Target, a GNAT family N-acetyltransferase from Alphaproteobacteria: MNVQPYLIGEGWIEVLDGNPTARDLFTRHYSNQHRRRGKAQPALIVGPGYKMVLITADGGAVCAWRNEKFRADGQDGVECAIYRREQGDLASRLLRTAMDLAWTRWPQTRLFTFVDPREVRPTMVKGPRGHLYPVFGYCFYQAGWRFAGTSQKRLHILECLPDRVAD
Starting design, an 88-residue minibinder: QEFDEDEDEDLVELFVQLLIDEANGKMSAEEVLEKGQEALGADPQEVFHVFYSILYRYLPDDDDDDPELFAALEDAADSMYAYFEENQ

Modelled complex:
Amino acid sequence: MNVQPYLIGEGWIEVLDGNPTARDLFTRHYSNQHRRRGKAQPALIVGPGYKMVLITADGGAVCAWRNEKFRADGQDGVECAIYRREQGDLASRLLRTAMDLAWTRWPQTRLFTFVDPREVRPTMVKGPRGHLYPVFGYCFYQAGWRFAGTSQKRLHILECLPDRVAD
Amino acid sequence: QEFDEDEDEDLVELFVQLLIDEANGKMSAEEVLEKGQEALGADPQEVFHVFYSILYRYLPDDDDDDPELFAALEDAADSMYAYFEENQ
């Protein structure tokens, strides 16, 4: 009997958009807080369209993929619309497994995300000369993503191509 | 002591100077990228990540203004990134 098409694997459970655990993680920690000052918690965290909302079994992380056919931002591919981890496995490792699930549903697609360097705290990384430099979206880089430019809103765009991590 | 902050400022100052030199035509995009890669020990994508990190997080673009300078530096970064993308 197949009651719900949940993807169970790699430490993730697929849930419906609007799942209470996913909504609580989203509203508690997400970067839209300045735009939502005094506003009620949204009923959906991704909204309409093709999507995949994932939570970990302990409720400590959320990852949401969105595959929009038409985008005003000019990007192609599957967007990581939300990634938040409060606890659980290493953030880059959890993200890596969520990417495998995204590619199971949408094979051979570019994954991308937006990172706001004005809202996100950097990870300070030490270069080979011993100097520190900031990395915004460090867990994405550790999962094999790369810088892919900026948006009109001066967000960093990070991407991961399927050929880069095919094996 | 005083060493850690000075090292971070030196990297920011280096990358700002690279943008200025490219914007003024004193250094080609290729030379800027080579120097940035040398300083970071990293691929060109990481060099651009740092350029845009400096532009969007660390330069005074909020209320201070030299908006003409900021626009020139942003245009330099955008031009170099377009060049990089076209020559991959």

Every binding effect described here is a computer prediction, as are the structures themselves; none of it has been measured in a lab.

### Trial 1: L40Q

L40Q swaps a leucine on the binder's helix 2 for glutamine. The variant's engagement with the target likely fades, and by a large margin. In the starting design, Leu40 rests against the target's Tyr133, a strand residue. With Gln40 the model finds no placement it trusts, so there is no new contact to read. A likely reason is polarity: glutamine keeps much of the length but gives up the greasy surface that suits an aromatic ring. The starting design remains the best design so far.

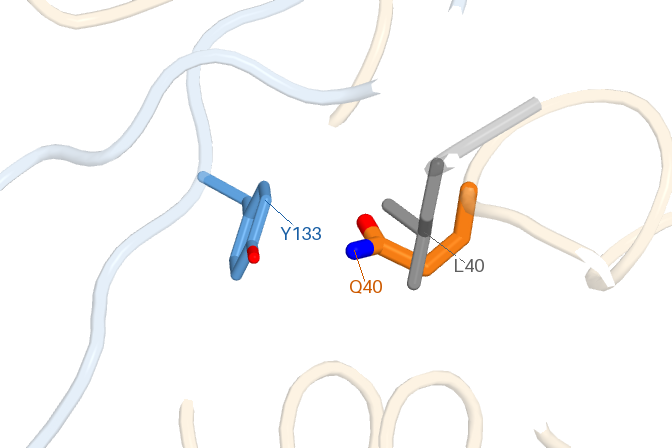
Close-up of L40Q with the target's Tyr133; the old side chain is gray, the new one orange and the target blue. Here and below, any dashes link polar atoms that lie close in one sampled model; the description keeps to bonds found in a majority of the models.

### Trial 2: D8A + Y56A

This design trims two side chains to alanine, Asp8 on helix 1 and Tyr56 on helix 3. Binding after D8A + Y56A is predicted to be weaker. Asp8 only grazes the target's Met124 and Leu132, while Tyr56 lies against its Pro117, Thr150 and Arg154. The variant has no reliable predicted pose. Losing the large tyrosine ring probably costs more than losing Asp8, but the two replacements are never separated, so that stays a guess. Neither is kept.

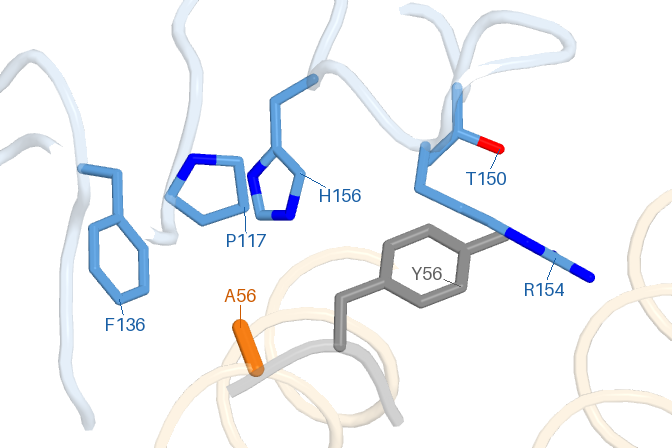
Close-up of Y56A with the target's Pro117, Phe136, Thr150, Arg154 and His156.

### Trial 3: Q45N

Q45N shortens a polar side chain on helix 3. By the model's reckoning, the Q45N variant is about as good a binder as the running best. Gln45 lightly touches the target's Phe147; Asn45 lightly touches Phe147 and Arg146. Elsewhere, the backbone of the binder's Glu38 gains a hydrogen bond to the target's Arg129. The replacement keeps the same amide chemistry in a slightly smaller form, which may be why little changes. The best design so far stays as it was.

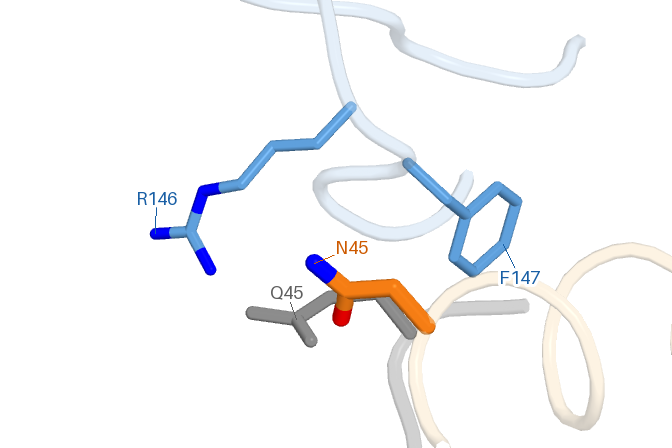
Close-up of Q45N with the target's Arg146 and Phe147.

### Trial 4: Q45W

The same helix 3 position now receives tryptophan. The Q45W variant's engagement with the target likely fades, and steeply. Gln45 had only a light touch on the target's Phe147, and the model cannot place the tryptophan version with any confidence. Aromatic rings often pair well, so a neighboring phenylalanine might look inviting. The plainest inference is size: tryptophan is far bulkier than glutamine or asparagine and may not fit here. It is not carried forward.

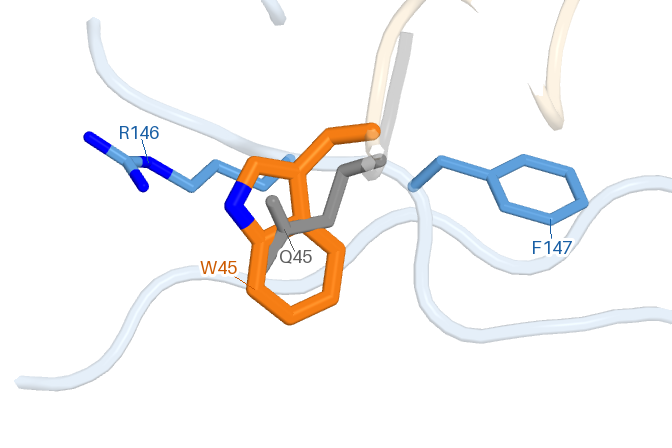
Close-up of Q45W with the target's Arg146 and Phe147.

### Trial 5: E74Q

E74Q neutralizes an acid on helix 4. Binding after E74Q is much weaker, according to the prediction. Glu74 forms a salt bridge with the target's Arg154, a strand residue. Glutamine is nearly the same size but has no charge, so it cannot form that pair, and the model offers no dependable pose for the variant. The lost charge is the likely reason. Glu74 stays.

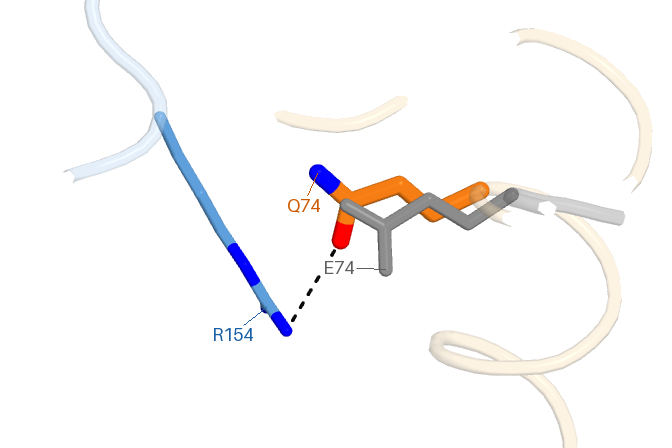
Close-up of E74Q with the target's Arg154.

### Trial 6: Y56K

Here Tyr56 on helix 3 becomes lysine. By the model's reckoning, the Y56K variant is a far weaker binder than the running best. The tyrosine lies against the target's Pro117, Thr150 and Arg154; the lysine version gets no pose worth reading in detail. Lysine lacks the aromatic ring and brings a positive charge near an arginine, so repulsion may add to the loss of packing. Tyr56 stays too.

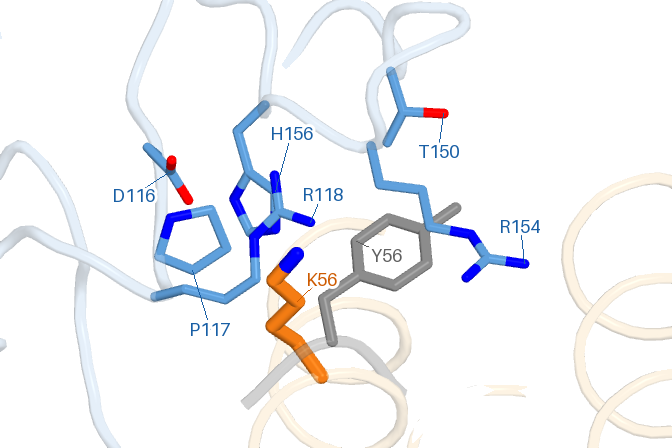
Close-up of Y56K, with the variant laid onto the earlier design's pose, showing the target's Asp116, Pro117, Arg118, Thr150, Arg154 and His156.

### Trial 7: A39L

A39L enlarges a small nonpolar residue on helix 2. The A39L variant's engagement with the target likely intensifies. Ala39 has no lasting contact with the target, and Leu39 makes only glancing contact with its loop residues Pro128 and Arg129. The extra nonpolar surface may help a little, but contacts this light don't really explain the gain. A39L is carried forward, and this is now the best design so far.

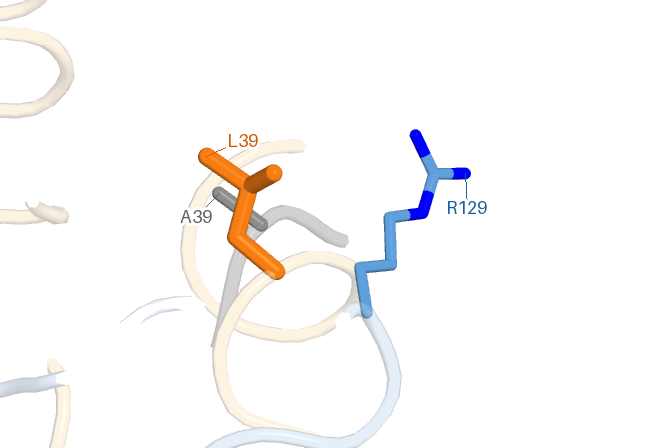
Close-up of A39L with the target's Arg129.

### Trial 8: E7Q + F48H

This design pairs E7Q on helix 1 with F48H on helix 3. Binding after E7Q + F48H is much weaker by prediction. Glu7 lightly touches the target's Arg129 and His131, and Phe48 rests on its Phe147. No trustworthy pose comes back for the double variant. One replacement removes a negative charge near an arginine and the other puts a more polar ring against a phenylalanine. Either could hurt, and nothing here tells them apart. Both are dropped.

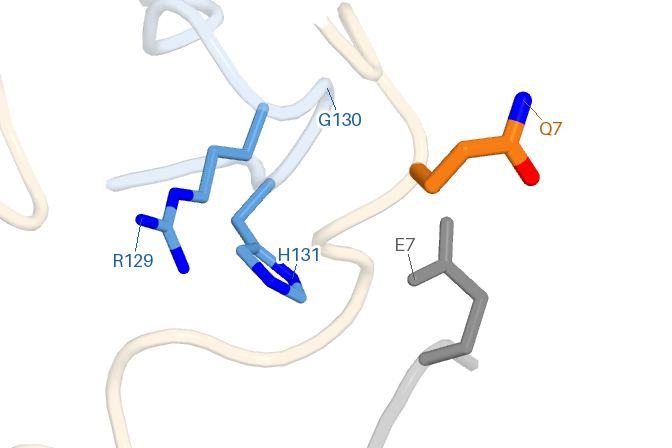
Close-up of E7Q, with the variant laid onto the earlier design's pose, showing the target's Arg129, Gly130 and His131.

### Trial 9: F84Y

F84Y adds a hydroxyl group to an aromatic residue on helix 4. By the model's reckoning, the F84Y variant is about as good a binder as the running best. Neither Phe84 nor Tyr84 has a steady contact with the target. A small change away from the interface would be expected to matter little. The best design so far keeps Phe84.

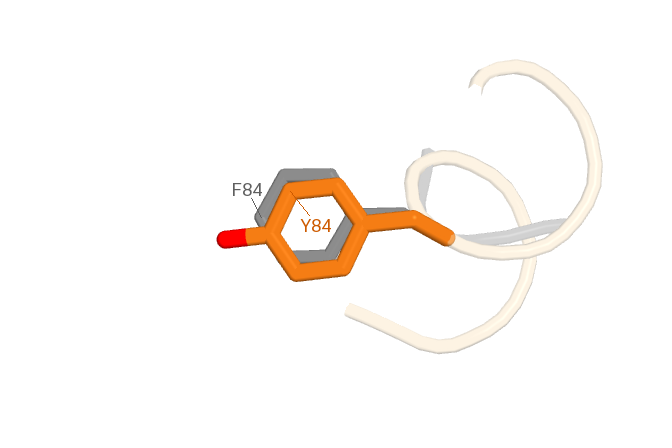
Close-up of F84Y, where no target residue is close enough to be drawn.

### Trial 10: S53G + F70Y

S53G removes a side chain on helix 3, and F70Y adds a hydroxyl on helix 4. Together, their engagement with the target likely intensifies. Ser53 had rested on the target's Phe136; Gly53 instead uses its backbone to hydrogen-bond to the target's His156. The binder's His49 also gains a backbone hydrogen bond to His156 and packs against it, as does Tyr56, while Tyr52 lets go of it. Tyr70 touches the target's Arg154 more lightly than Phe70 did. Glycine's small size may allow the closer approach to His156, but the pair is never split, so neither gets sole credit. Both are carried forward.

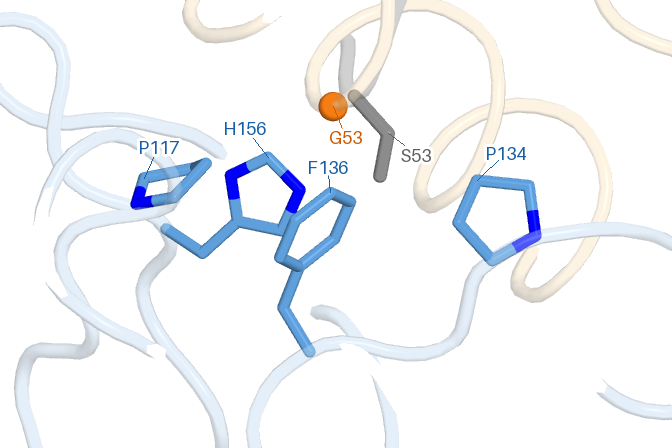
Close-up of S53G with the target's Pro117, Pro134, Phe136 and His156.

### Trial 11: Y81E

Y81E puts an acid in place of a tyrosine on helix 4. Binding after Y81E is predicted to be far weaker. Tyr81 packs on the target's Phe147 and Gly149, and its side chain hydrogen-bonds to the backbone of Gly149. The glutamate version has no pose the model stands behind. Glutamate has no ring to set against Phe147 and adds a charge beside it, which probably accounts for the drop. Tyr81 stays.

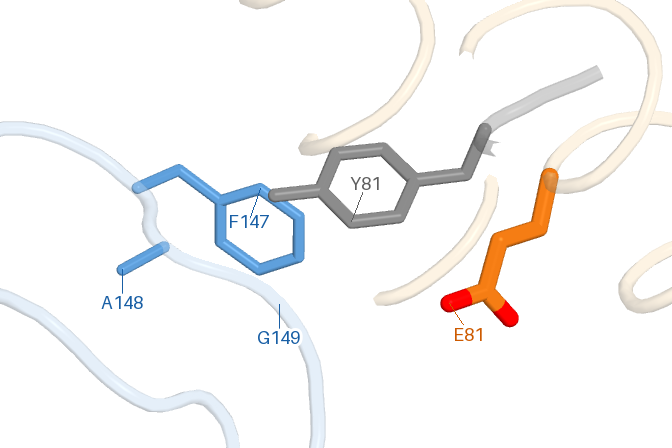
Close-up of Y81E with the target's Phe147, Ala148 and Gly149.

### Trial 12: E46I

E46I trades an acid on helix 3 for a nonpolar side chain. By the model's reckoning, the E46I variant is a stronger binder than the running best. Glu46 packed on the target's Tyr141 and formed a salt bridge with its Arg146. Ile46 gives up that bridge and packs on both Tyr133 and Tyr141. Around it, the binder's Gln45 now packs on Arg146 and Asp61 pairs with Arg154, while Arg57 loses Pro122. Nonpolar contact with two tyrosines seems to outweigh one salt bridge here. E46I joins the best design so far.

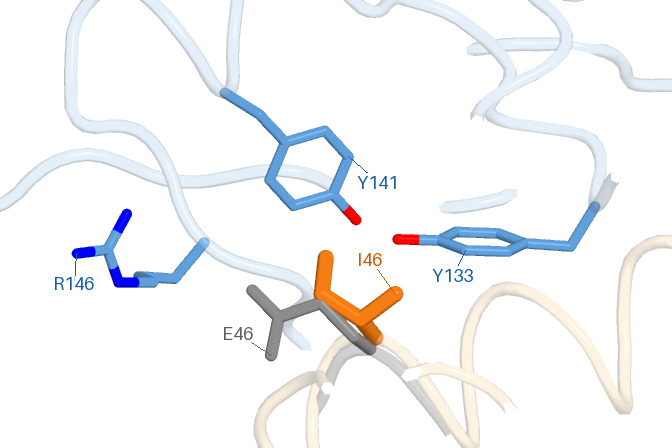
Close-up of E46I with the target's Tyr133, Tyr141 and Arg146.

### Trial 13: L40V + V50A

Two nonpolar residues shrink at once, Leu40 on helix 2 and Val50 on helix 3. The L40V + V50A variant's engagement with the target likely fades, and badly. Both originals pack on the target's Tyr133. Val40 still does, but Ala50 has no steady contact, and a new touch between the binder's Leu11 and the target's Leu132 doesn't make up for it. Less nonpolar surface around Tyr133 is the likely problem, though the shares of the two replacements can't be told apart. Neither is kept.

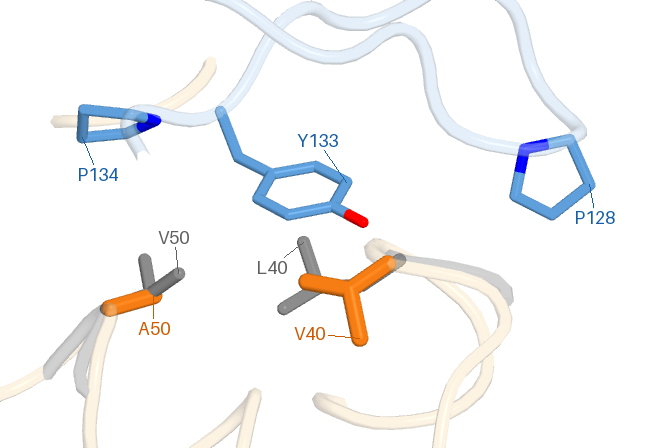
Close-up of L40V + V50A with the target's Pro128, Tyr133 and Pro134.

### Trial 14: Q45N + F48A

Q45N returns, now alongside F48A, also on helix 3. Binding after Q45N + F48A is about the same, the model suggests. Asn45 packs on the target's Arg146 and Phe147, and its side chain hydrogen-bonds to the backbone of Phe147. Ala48, though much smaller than Phe48, still packs on Phe147. Two salt bridges vanish: Glu38 with the target's Arg129, and Asp61 with its Arg154. The new contacts may offset those losses. The best design so far is unchanged.

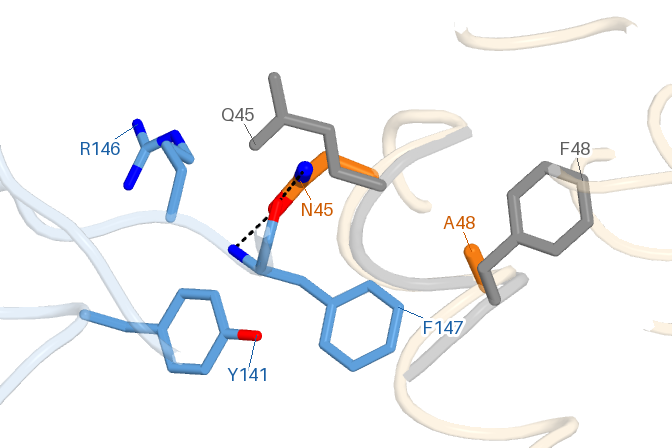
Close-up of Q45N + F48A with the target's Tyr141, Arg146 and Phe147.

### Trial 15: Q45N

This is Q45N alone on the current best design. By the model's reckoning, the Q45N variant is roughly as good a binder as the running best. Asn45 again packs on the target's Arg146 and Phe147 and bonds to the backbone of Phe147, and the salt bridge between Asp61 and the target's Arg154 is lost again. A gain and a loss of similar weight would fit the result. Gln45 stays.

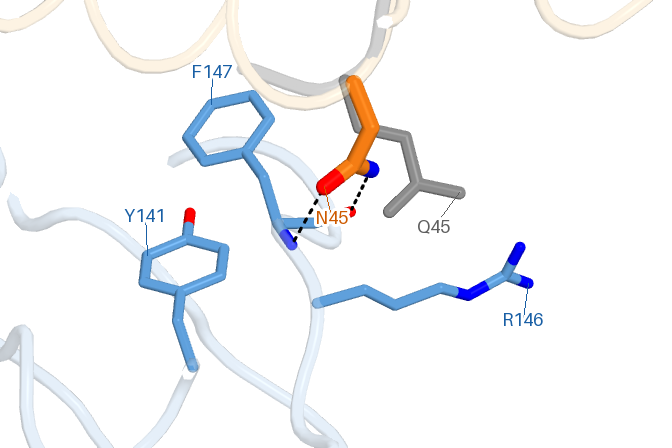
Close-up of Q45N with the target's Tyr141, Arg146 and Phe147.

### Trial 16: Y81K

Tyr81 on helix 4 now becomes lysine. The Y81K variant's engagement with the target likely fades, again by a wide margin. Tyr81's packing on the target's Phe147 and its hydrogen bond to the backbone of Gly149 both disappear, leaving Lys81 with a faint touch on Gly149. Gln45 also loses its packing on Arg146. Lysine, like glutamate, has no aromatic ring to offer Phe147, which probably matters more than the sign of the charge. Tyr81 is kept.

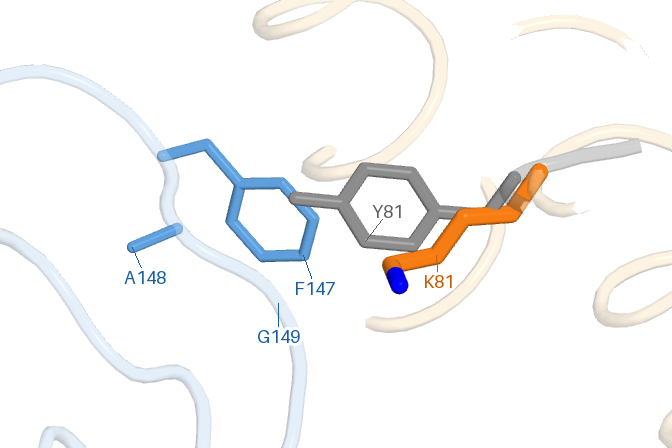
Close-up of Y81K with the target's Phe147, Ala148 and Gly149.

### Where it ends up

The overall best is the design from trial 12, which carries A39L, S53G + F70Y and E46I. It is predicted to bind far more strongly than the starting design.

Final design: QEFDEDEDEDLVELFVQLLIDEANGKMSAEEVLEKGQELLGADPQIVFHVFYGILYRYLPDDDDDDPELYAALEDAADSMYAYFEENQ

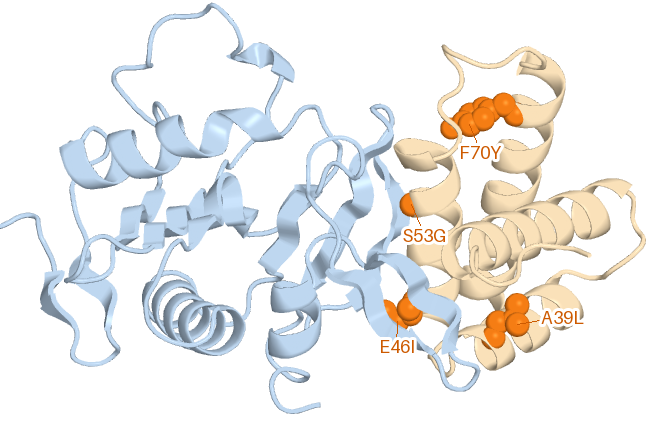
The whole final complex, with the target pale blue, the binder pale orange, and the side chains that differ from the start shown as orange spheres.

### What this target wants from a binder

The predictions favor a nonpolar patch around the target's Tyr133 and Tyr141. Position 46 does better with isoleucine than with glutamate. Position 40 favors leucine over glutamine, and shrinking 40 and 50 together is costly, though which one matters more is open.

They also favor tyrosine at position 81, against the target's Phe147 and Gly149, since both charged replacements fail there. Tyrosine looks best at 56 too, beside Pro117, Thr150 and Arg154: lysine does much worse, and alanine does worse in a pair with D8A. Near Arg154, position 74 wants a real negative charge, not just a polar side chain of similar size. The Asp61 salt bridge to the same arginine looks less critical, since designs without it hold level.

Position 45 accepts a modest amide, glutamine or asparagine, but not tryptophan. Position 48 seems to tolerate alanine, while histidine there was tried only with E7Q, in a design that fared badly. Glycine at 53 goes with closer contact to His156, but it arrived with F70Y, so its own share is unknown. Leucine at 39 is favored for reasons the contacts leave mostly unexplained.

The things to avoid, then, are polar groups facing Tyr133, charges in place of the tyrosines at 56 and 81, and the loss of the acid that meets Arg154.